# A nanobody against sulfur carrier protein ThiS

Target, sulfur carrier protein ThiS: MNHALPPDPPRATVTLGGEPHPLLPGDTLAALLQRLGHAPEAVATAVNGAFVARALRDSHVLRDGDQVHCFKPIVGG

Starting nanobody, numbered sequentially like the target: QVQLQESGGGLVQSGGSLRLSCAASRNISDISYMGWYRQAPGNQRELVASINSLGRTNYVDSVKGRFTISRDIAENTVYLQMNSLNPEDTAVYYCKGLVWEGDSDVFYWGKGTQVTVSS

Predicted starting complex, target first:
Amino acid sequence: MNHALPPDPPRATVTLGGEPHPLLPGDTLAALLQRLGHAPEAVATAVNGAFVARALRDSHVLRDGDQVHCFKPIVGG
Amino acid sequence: QVQLQESGGGLVQSGGSLRLSCAASRNISDISYMGWYRQAPGNQRELVASINSLGRTNYVDSVKGRFTISRDIAENTVYLQMNSLNPEDTAVYYCKGLVWEGDSDVFYWGKGTQVTVSS
Repeated sequence: MNHALPPDPPRATVTLGGEPHPLLPGDTLAALLQRLGHAPEAVATAVNGAFVARALRDSHVLRDGDQVHCFKPIVGG
Repeated sequence: QVQLQESGGGLVQSGGSLRLSCAASRNISDISYMGWYRQAPGNQRELVASINSLGRTNYVDSVKGRFTISRDIAENTVYLQMNSLNPEDTAVYYCKGLVWEGDSDVFYWGKGTQVTVSS
């Protein structure tokens, strides 16, 4: 029986800064930001064009192909 | 505009060591994330190691315990110390930096440095 497993899928990525960036399994937006070195209060974020509030980042699981934008918040960082 | 320049690649025998450097054209305190990637012929470019502005590091499993990424802010340089090299580590190694440009993140790549590990 030739029961070869399928090839491993490519590592999941998000679009960040205009190019693909690798995800780790189960990444939330909060986890990605920590890995990128962004202090939570120093950035504002949108995923697929929708703002994600700081308090919701820990529960926002990122998926392959998500478009993540990080930008400086208006006033007060 | 940021320019990243890798150096330190070369030919080394299996079991040997190399230290790669990625020099930045501006203060690396402005670079919130730096990653080393590698690309072997016929493969996609893959992450090897990364370090953020707080000094937190991440490594892929194949290099854990053998490679160390570090930053030297005074020298504007990020390093990749590679020990216990084997032929599977042969690749062009690239550094990638993330910089805030105005209101958004922008990634920059170096041009790469060849690492060849012979048996």

All structures and outcomes here are predictions from a structural model, and none has been verified by experiment.

## The target's helix end and C70 strand

The first candidate swaps S to A at position 53 in the binder's CDR2 and D to E at position 105 in CDR3. It far outperforms the starting design in silico and becomes the template for further swaps. A53 makes a backbone hydrogen bond with target L36 and rests on G37, while binder N52 shifts its hydrogen bond from the backbone of target Q34 to that of R35. The longer E105 keeps the bond to target H38 and adds packing and backbone pairing with C70. Either swap may account for the gain.

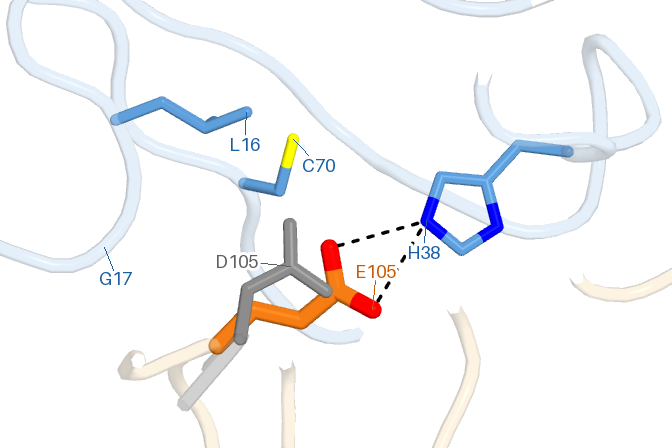
D to E at position 105 near target H38 and C70, with the old side chain gray, the new one orange and target residues blue. The close-ups each come from a single predicted structure, whose polar contacts are dashed; some don't hold up in repeat predictions, and the text doesn't count them.

Next come D to E at position 103 and E to R at position 105. The calculation strongly disfavors the pair and finds no reliable pose. In the template, D103 pairs with the backbone of target K72 and E105 bonds to H38. Reversing the charge beside that histidine is a plausible cause, though the swaps are not separated.

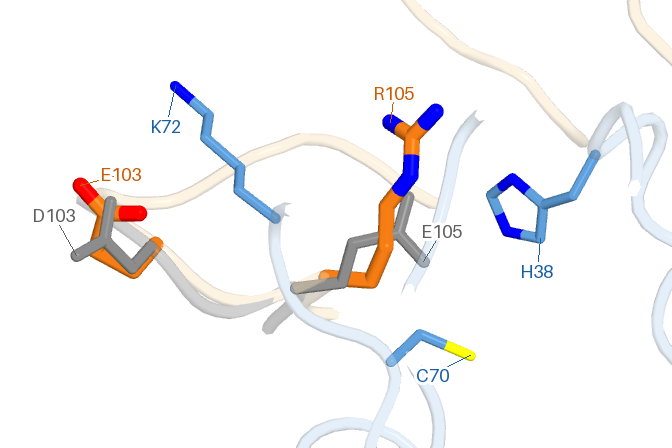
E to R at position 105 and D to E at position 103, with target H38, C70 and K72.

## CDR1, CDR2 and the loop beside target F71

Swapping I to D at position 28 in CDR1 and T to A at position 57 in CDR2 gives a better predicted binder, which becomes the template. Neither position holds a lasting contact with the target before or after, so contacts do not explain the gain.

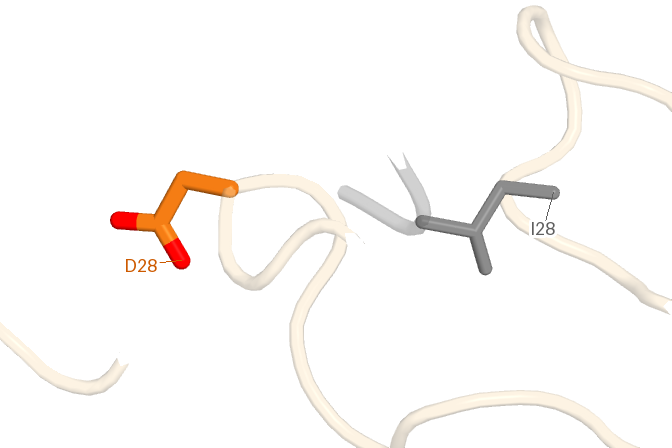
I to D at position 28, with the old binder overlaid on the new pose and no target residue close enough to draw.

The next candidate combines S to G at position 32, S to F at position 104 and V to R at position 106. It outperforms the template in silico, and all three swaps carry forward. Where S104 only grazed target C70 and F71, F104 packs against F71, a natural partner for an aromatic ring. That is the likeliest benefit, since G32 gives up only faint contacts and R106, like the valine, just brushes target G17.

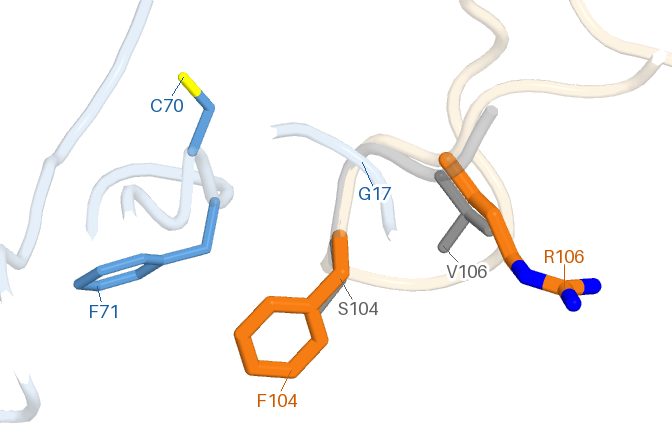
S to F at position 104 and V to R at position 106, with target G17, C70 and F71.

With N to F at position 52 and L to N at position 54, the design is a much poorer predicted binder and has no dependable pose. The template's N52 hydrogen-bonds to the backbone of target R35 at the helix end, which a phenylalanine side chain cannot do. Binder L54 also supplies a nonpolar cover for target G37 that asparagine may not match.

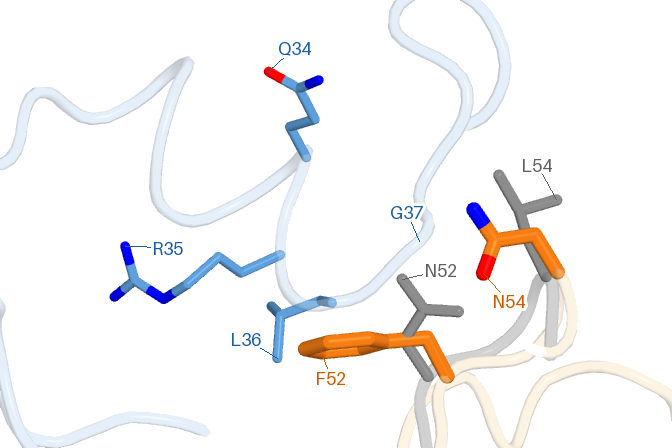
N to F at position 52 and L to N at position 54, overlaid on the template's pose beside target R35, L36 and G37.

Swapping G to N at position 102 and F to Y at position 104 leaves the prediction about level, so the template stays. Y104 lies on target F71 as phenylalanine does, and position 102 remains at the fringe of target K72. The added polar groups find no evident partner.

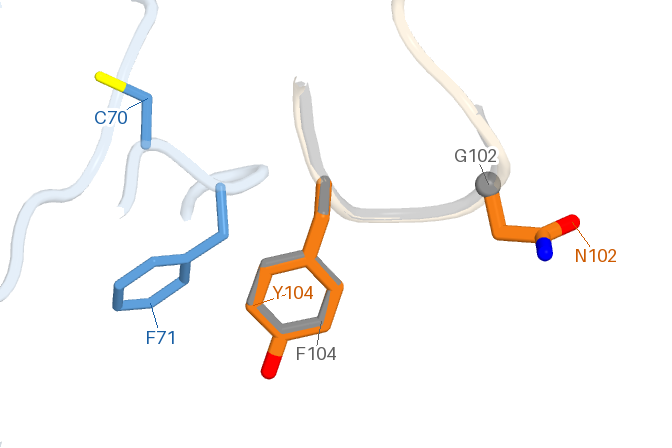
F to Y at position 104 and G to N at position 102, with target C70 and F71.

## The target's L16 to H21 stretch and the helix end

G to N at position 102 now accompanies F to L at position 107. This candidate underperforms by a wide margin in silico. L107 keeps the backbone bond to target G17 and the packing on L16 and E19, but no longer packs on G17, and binder K96 comes off target E19. Since N102 was tolerated in the previous candidate, the missing ring is the probable cause.

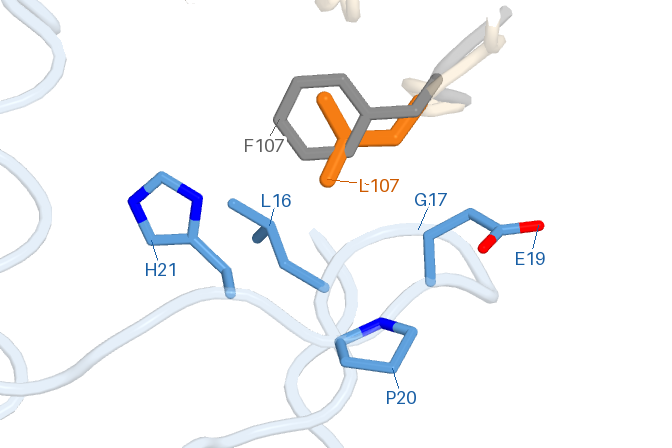
F to L at position 107, with target L16, G17, E19 and H21.

Pairing N to F at position 52 with R to S at position 106 is heavily disfavored by the calculation, and no trustworthy pose emerges. R106 has little contact to lose. Both candidates carrying F52 lose their pose, which suggests that the helix end needs the small, hydrogen-bonding asparagine.

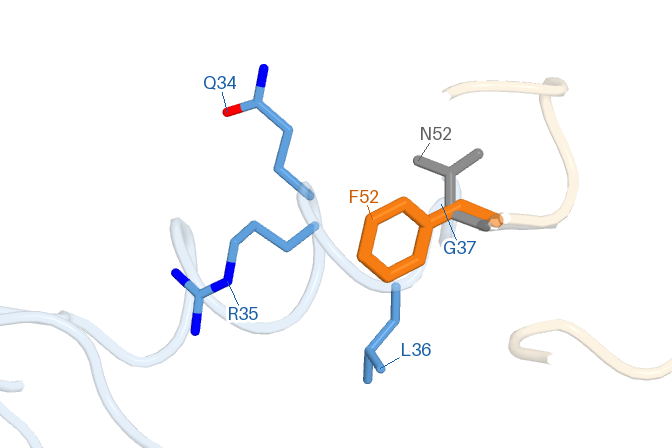
N to F at position 52, overlaid on the template's pose beside target Q34, R35, L36 and G37.

## CDR3 from target E19 to K72

The swaps W to I at position 100 and F to Y at position 107 yield a far poorer predicted binder. W100 spreads across target C70, F71 and K72, whereas I100 scarcely reaches K72. Y107 keeps the phenylalanine's contacts and adds a hydrogen bond to target H21, so the loss of the broad ring at 100 is the more likely problem. Binder L98 also leaves target L36, and W109 loses its bond to target E19.

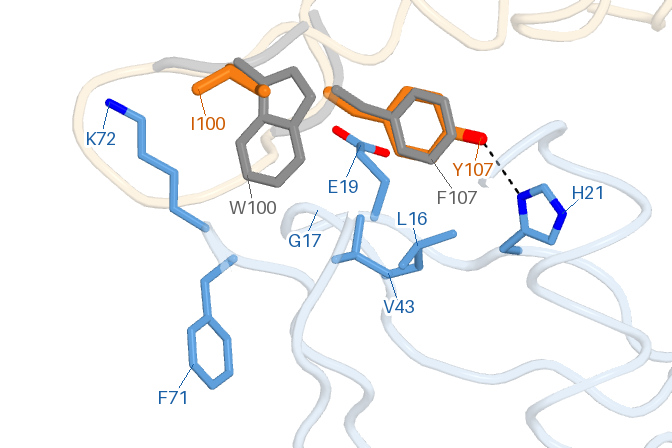
F to Y at position 107 and W to I at position 100, with target L16, E19, H21, F71 and K72.

Another candidate makes K to R at position 96 and D to E at position 103. It falls far below the template in silico, although both charges are conserved. E103 keeps its contacts with target K72. R96 still bonds to the backbone of target P20 but stops packing on E19, and binder W109 loses its bond to E19. The visible damage is near 96, although E103, also present in an earlier losing pair, cannot be cleared.

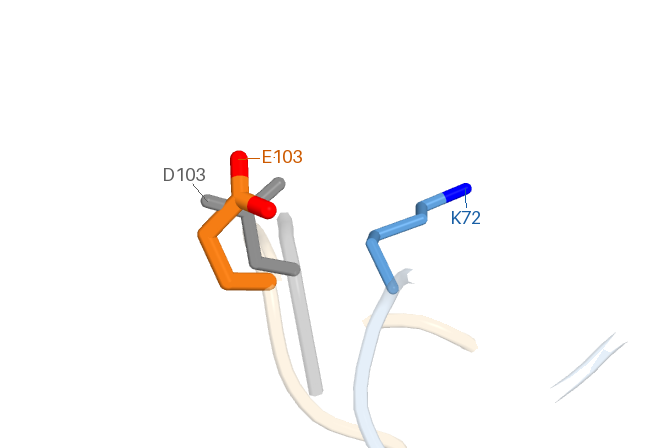
D to E at position 103, with target K72.

For R to K at position 56 and W to Y at position 100, the calculation shows no real preference, and the template is kept. Y100 covers target F71 and K72 but not C70, while binder F104 gains target H69 and K96 loses its bond to target P20. K56 drops a marginal contact with target Q34. A smaller aromatic appears sufficient at 100.

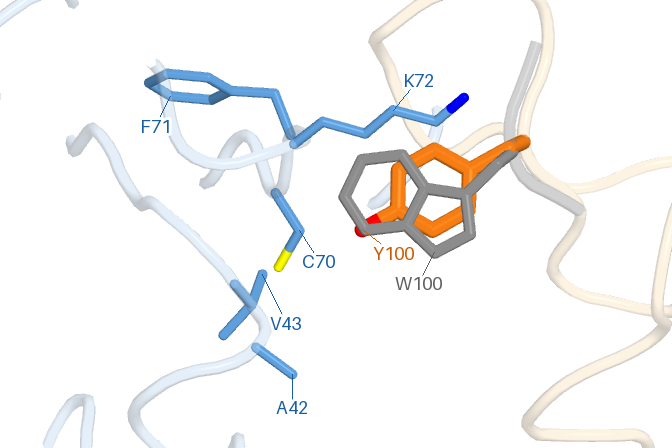
W to Y at position 100, with target V43, C70, F71 and K72.

Combining M to A at position 34 in CDR1 with W to Y at position 100 is favored by the calculation, and this becomes the template. Contacts shift much as in the previous candidate, and binder L98 also loosens from target L36. The comparison points toward A34, but that residue has no steady target contact, so any effect is presumably indirect.

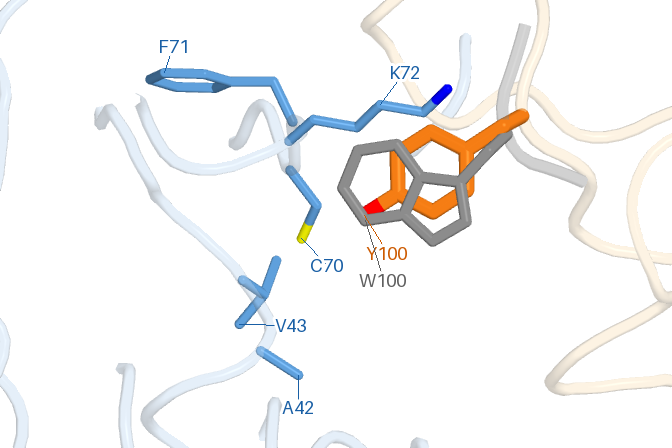
W to Y at position 100, with target A42, V43, F71 and K72.

The next candidate carries Y to F at position 100, E to V at position 105 and F to L at position 107. It is a much poorer predicted binder, with no credible pose. Valine cannot reproduce the side-chain bond from E105 to target H38, and L107 has already appeared in a losing candidate. The effect of the hydroxyl at 100 cannot be read from this combination.

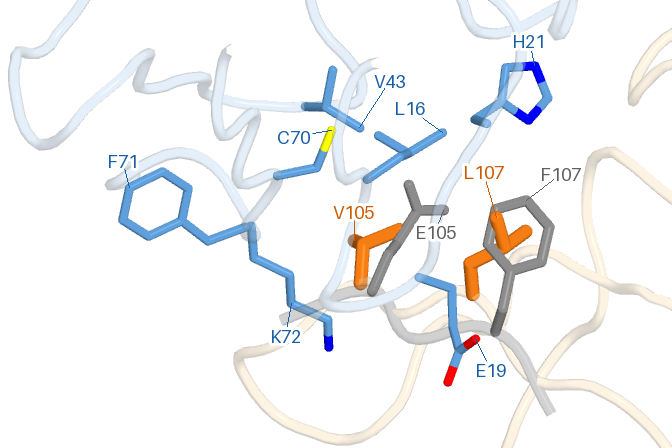
F to L at position 107 and E to V at position 105, with target L16, E19, H21 and C70.

## Target H21, L36 and the F71 patch

Swapping Y to M at position 33 in CDR1 and F to W at position 104 underperforms badly in silico. Y33 spans target H21 and L36, while M33 reaches only L36. W104 keeps the contacts with target H69 and F71. Binder K96 trades its packing on target E19 for a salt bridge, which evidently does not compensate.

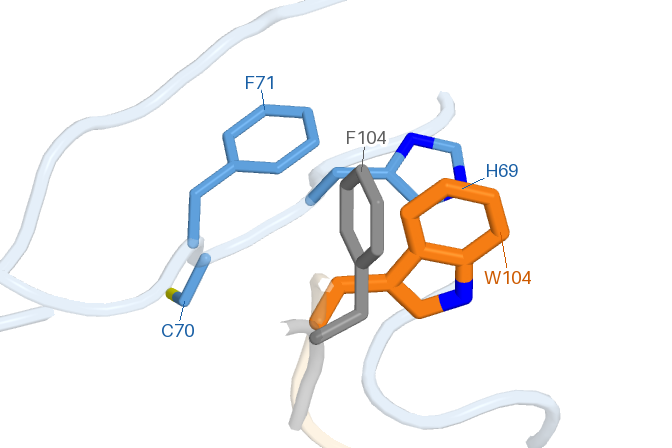
F to W at position 104, with target H69, C70 and F71.

Y to L at position 33 with L to T at position 54 is also strongly disfavored by the calculation. T54 still rests on target G37, but L33 misses target H21, and binder K96 makes the same switch at target E19. This pattern recurs without W104, which implicates the loss of the tyrosine.

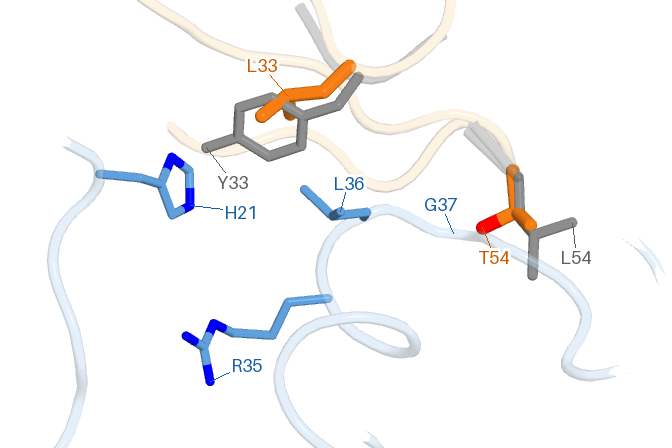
Y to L at position 33 and L to T at position 54, with target H21, L36 and G37.

A far poorer predicted binder results from L to N at position 98 and Y to R at position 100, and its pose is unresolved. Arginine would replace the ring on target F71 and bring a positive charge close to K72. L98 only skims target G17, L36 and H38, but a polar residue may sit poorly there too.

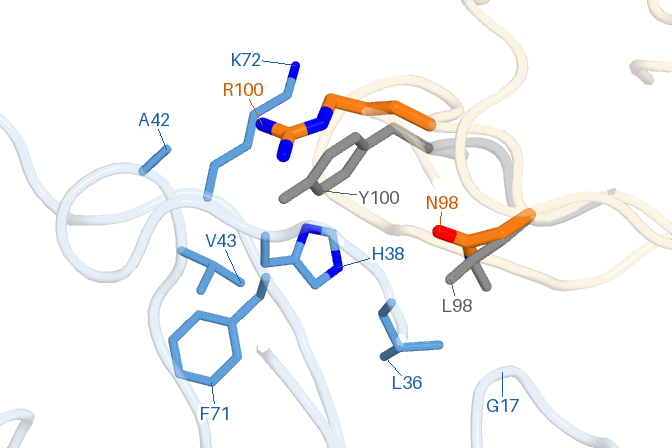
Y to R at position 100 and L to N at position 98, overlaid on the template's pose near target L36, H38, F71 and K72.

With A to I at position 53 and F to L at position 104, performance in silico is essentially unchanged, and the template stays. I53 keeps the backbone bond to target L36 and extends its packing from G37 to L36 and H38. L104 still covers target H69 and F71. Both sites seem to accept other nonpolar side chains, unless a gain and a loss cancel.

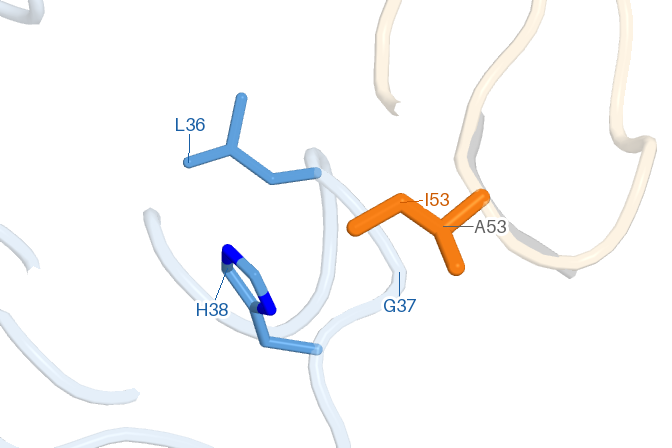
A to I at position 53, with target L36, G37 and H38.

The calculation strongly disfavors Y to T at position 33 together with F to W at position 104. T33 touches target L36 but not H21, and binder K96 again switches to a salt bridge with target E19. W104 keeps its contacts, though it is never tested with Y33 intact. Every replacement of Y33 loses H21, suggesting that the ring is needed to span the gap.

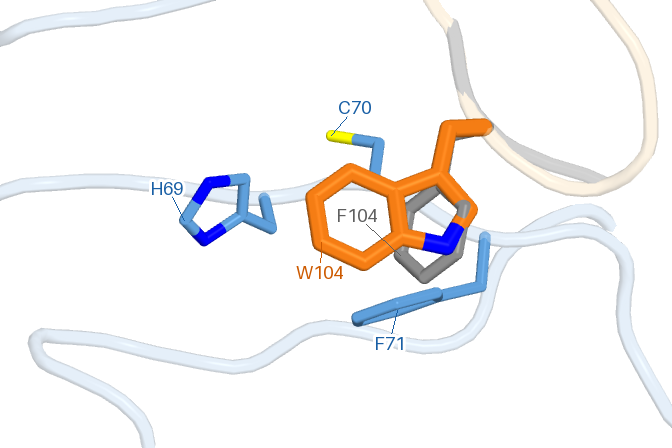
F to W at position 104, beside target H69 and F71.

Swapping R to T at position 106 and F to G at position 107 makes a much poorer predicted binder. G107 retains the backbone bond to target G17 but has no side chain to pack on L16, G17 or E19, and binder F104 loses target H69. Position 106 stays peripheral, so the backbone bond at 107 seems insufficient without the ring.

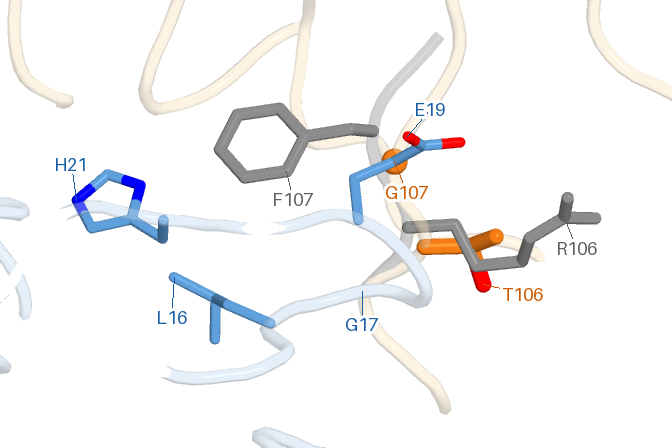
F to G at position 107 and R to T at position 106, with target L16, G17, E19 and H21.

## The whole interface

The best design is the template that acquired A34 and Y100. It also carries D28, G32, A53, A57, F104, E105 and R106. It far outperforms the starting nanobody in silico, and its interface is modelled with confidence.

Final sequence: QVQLQESGGGLVQSGGSLRLSCAASRNDSDIGYAGWYRQAPGNQRELVASINALGRANYVDSVKGRFTISRDIAENTVYLQMNSLNPEDTAVYYCKGLVYEGDFERFYWGKGTQVTVSS

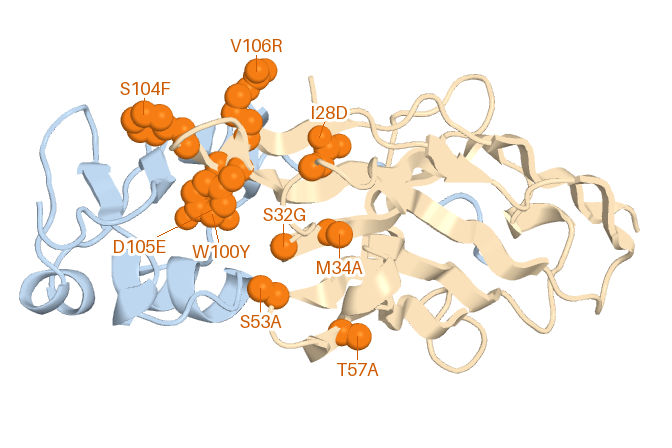
The final complex, with the target pale blue, the binder pale orange and side chains that differ from the start as orange spheres.

The predictions favor a binder with aromatic rings on three patches of ThiS: Y33 across target H21 and L36, F107 over target L16, G17 and E19, and Y or W at 100 against target F71 and K72. Position 104 adds cover on target H69 and F71, where F, Y and L all appear acceptable.

Hydrogen bonds hold the pose around these patches. At the target's helix end, the predictions favor N52 bonding to the backbone of R35, with a nonpolar residue at 53 pairing with the backbone of L36. In CDR3 they favor E105 reaching target H38 and C70, and D103 beside target K72. Binder K96 and framework W109 are best left in place on target E19.

The calculation disfavors candidates with non-aromatic residues at 33, 100 or 107, phenylalanine at 52, or arginine or valine at 105, as well as the conservative pairing of R96 with E103. These lessons are inferred from combined swaps. In none of the candidates does a new salt bridge or hydrogen bond make up for a lost aromatic contact.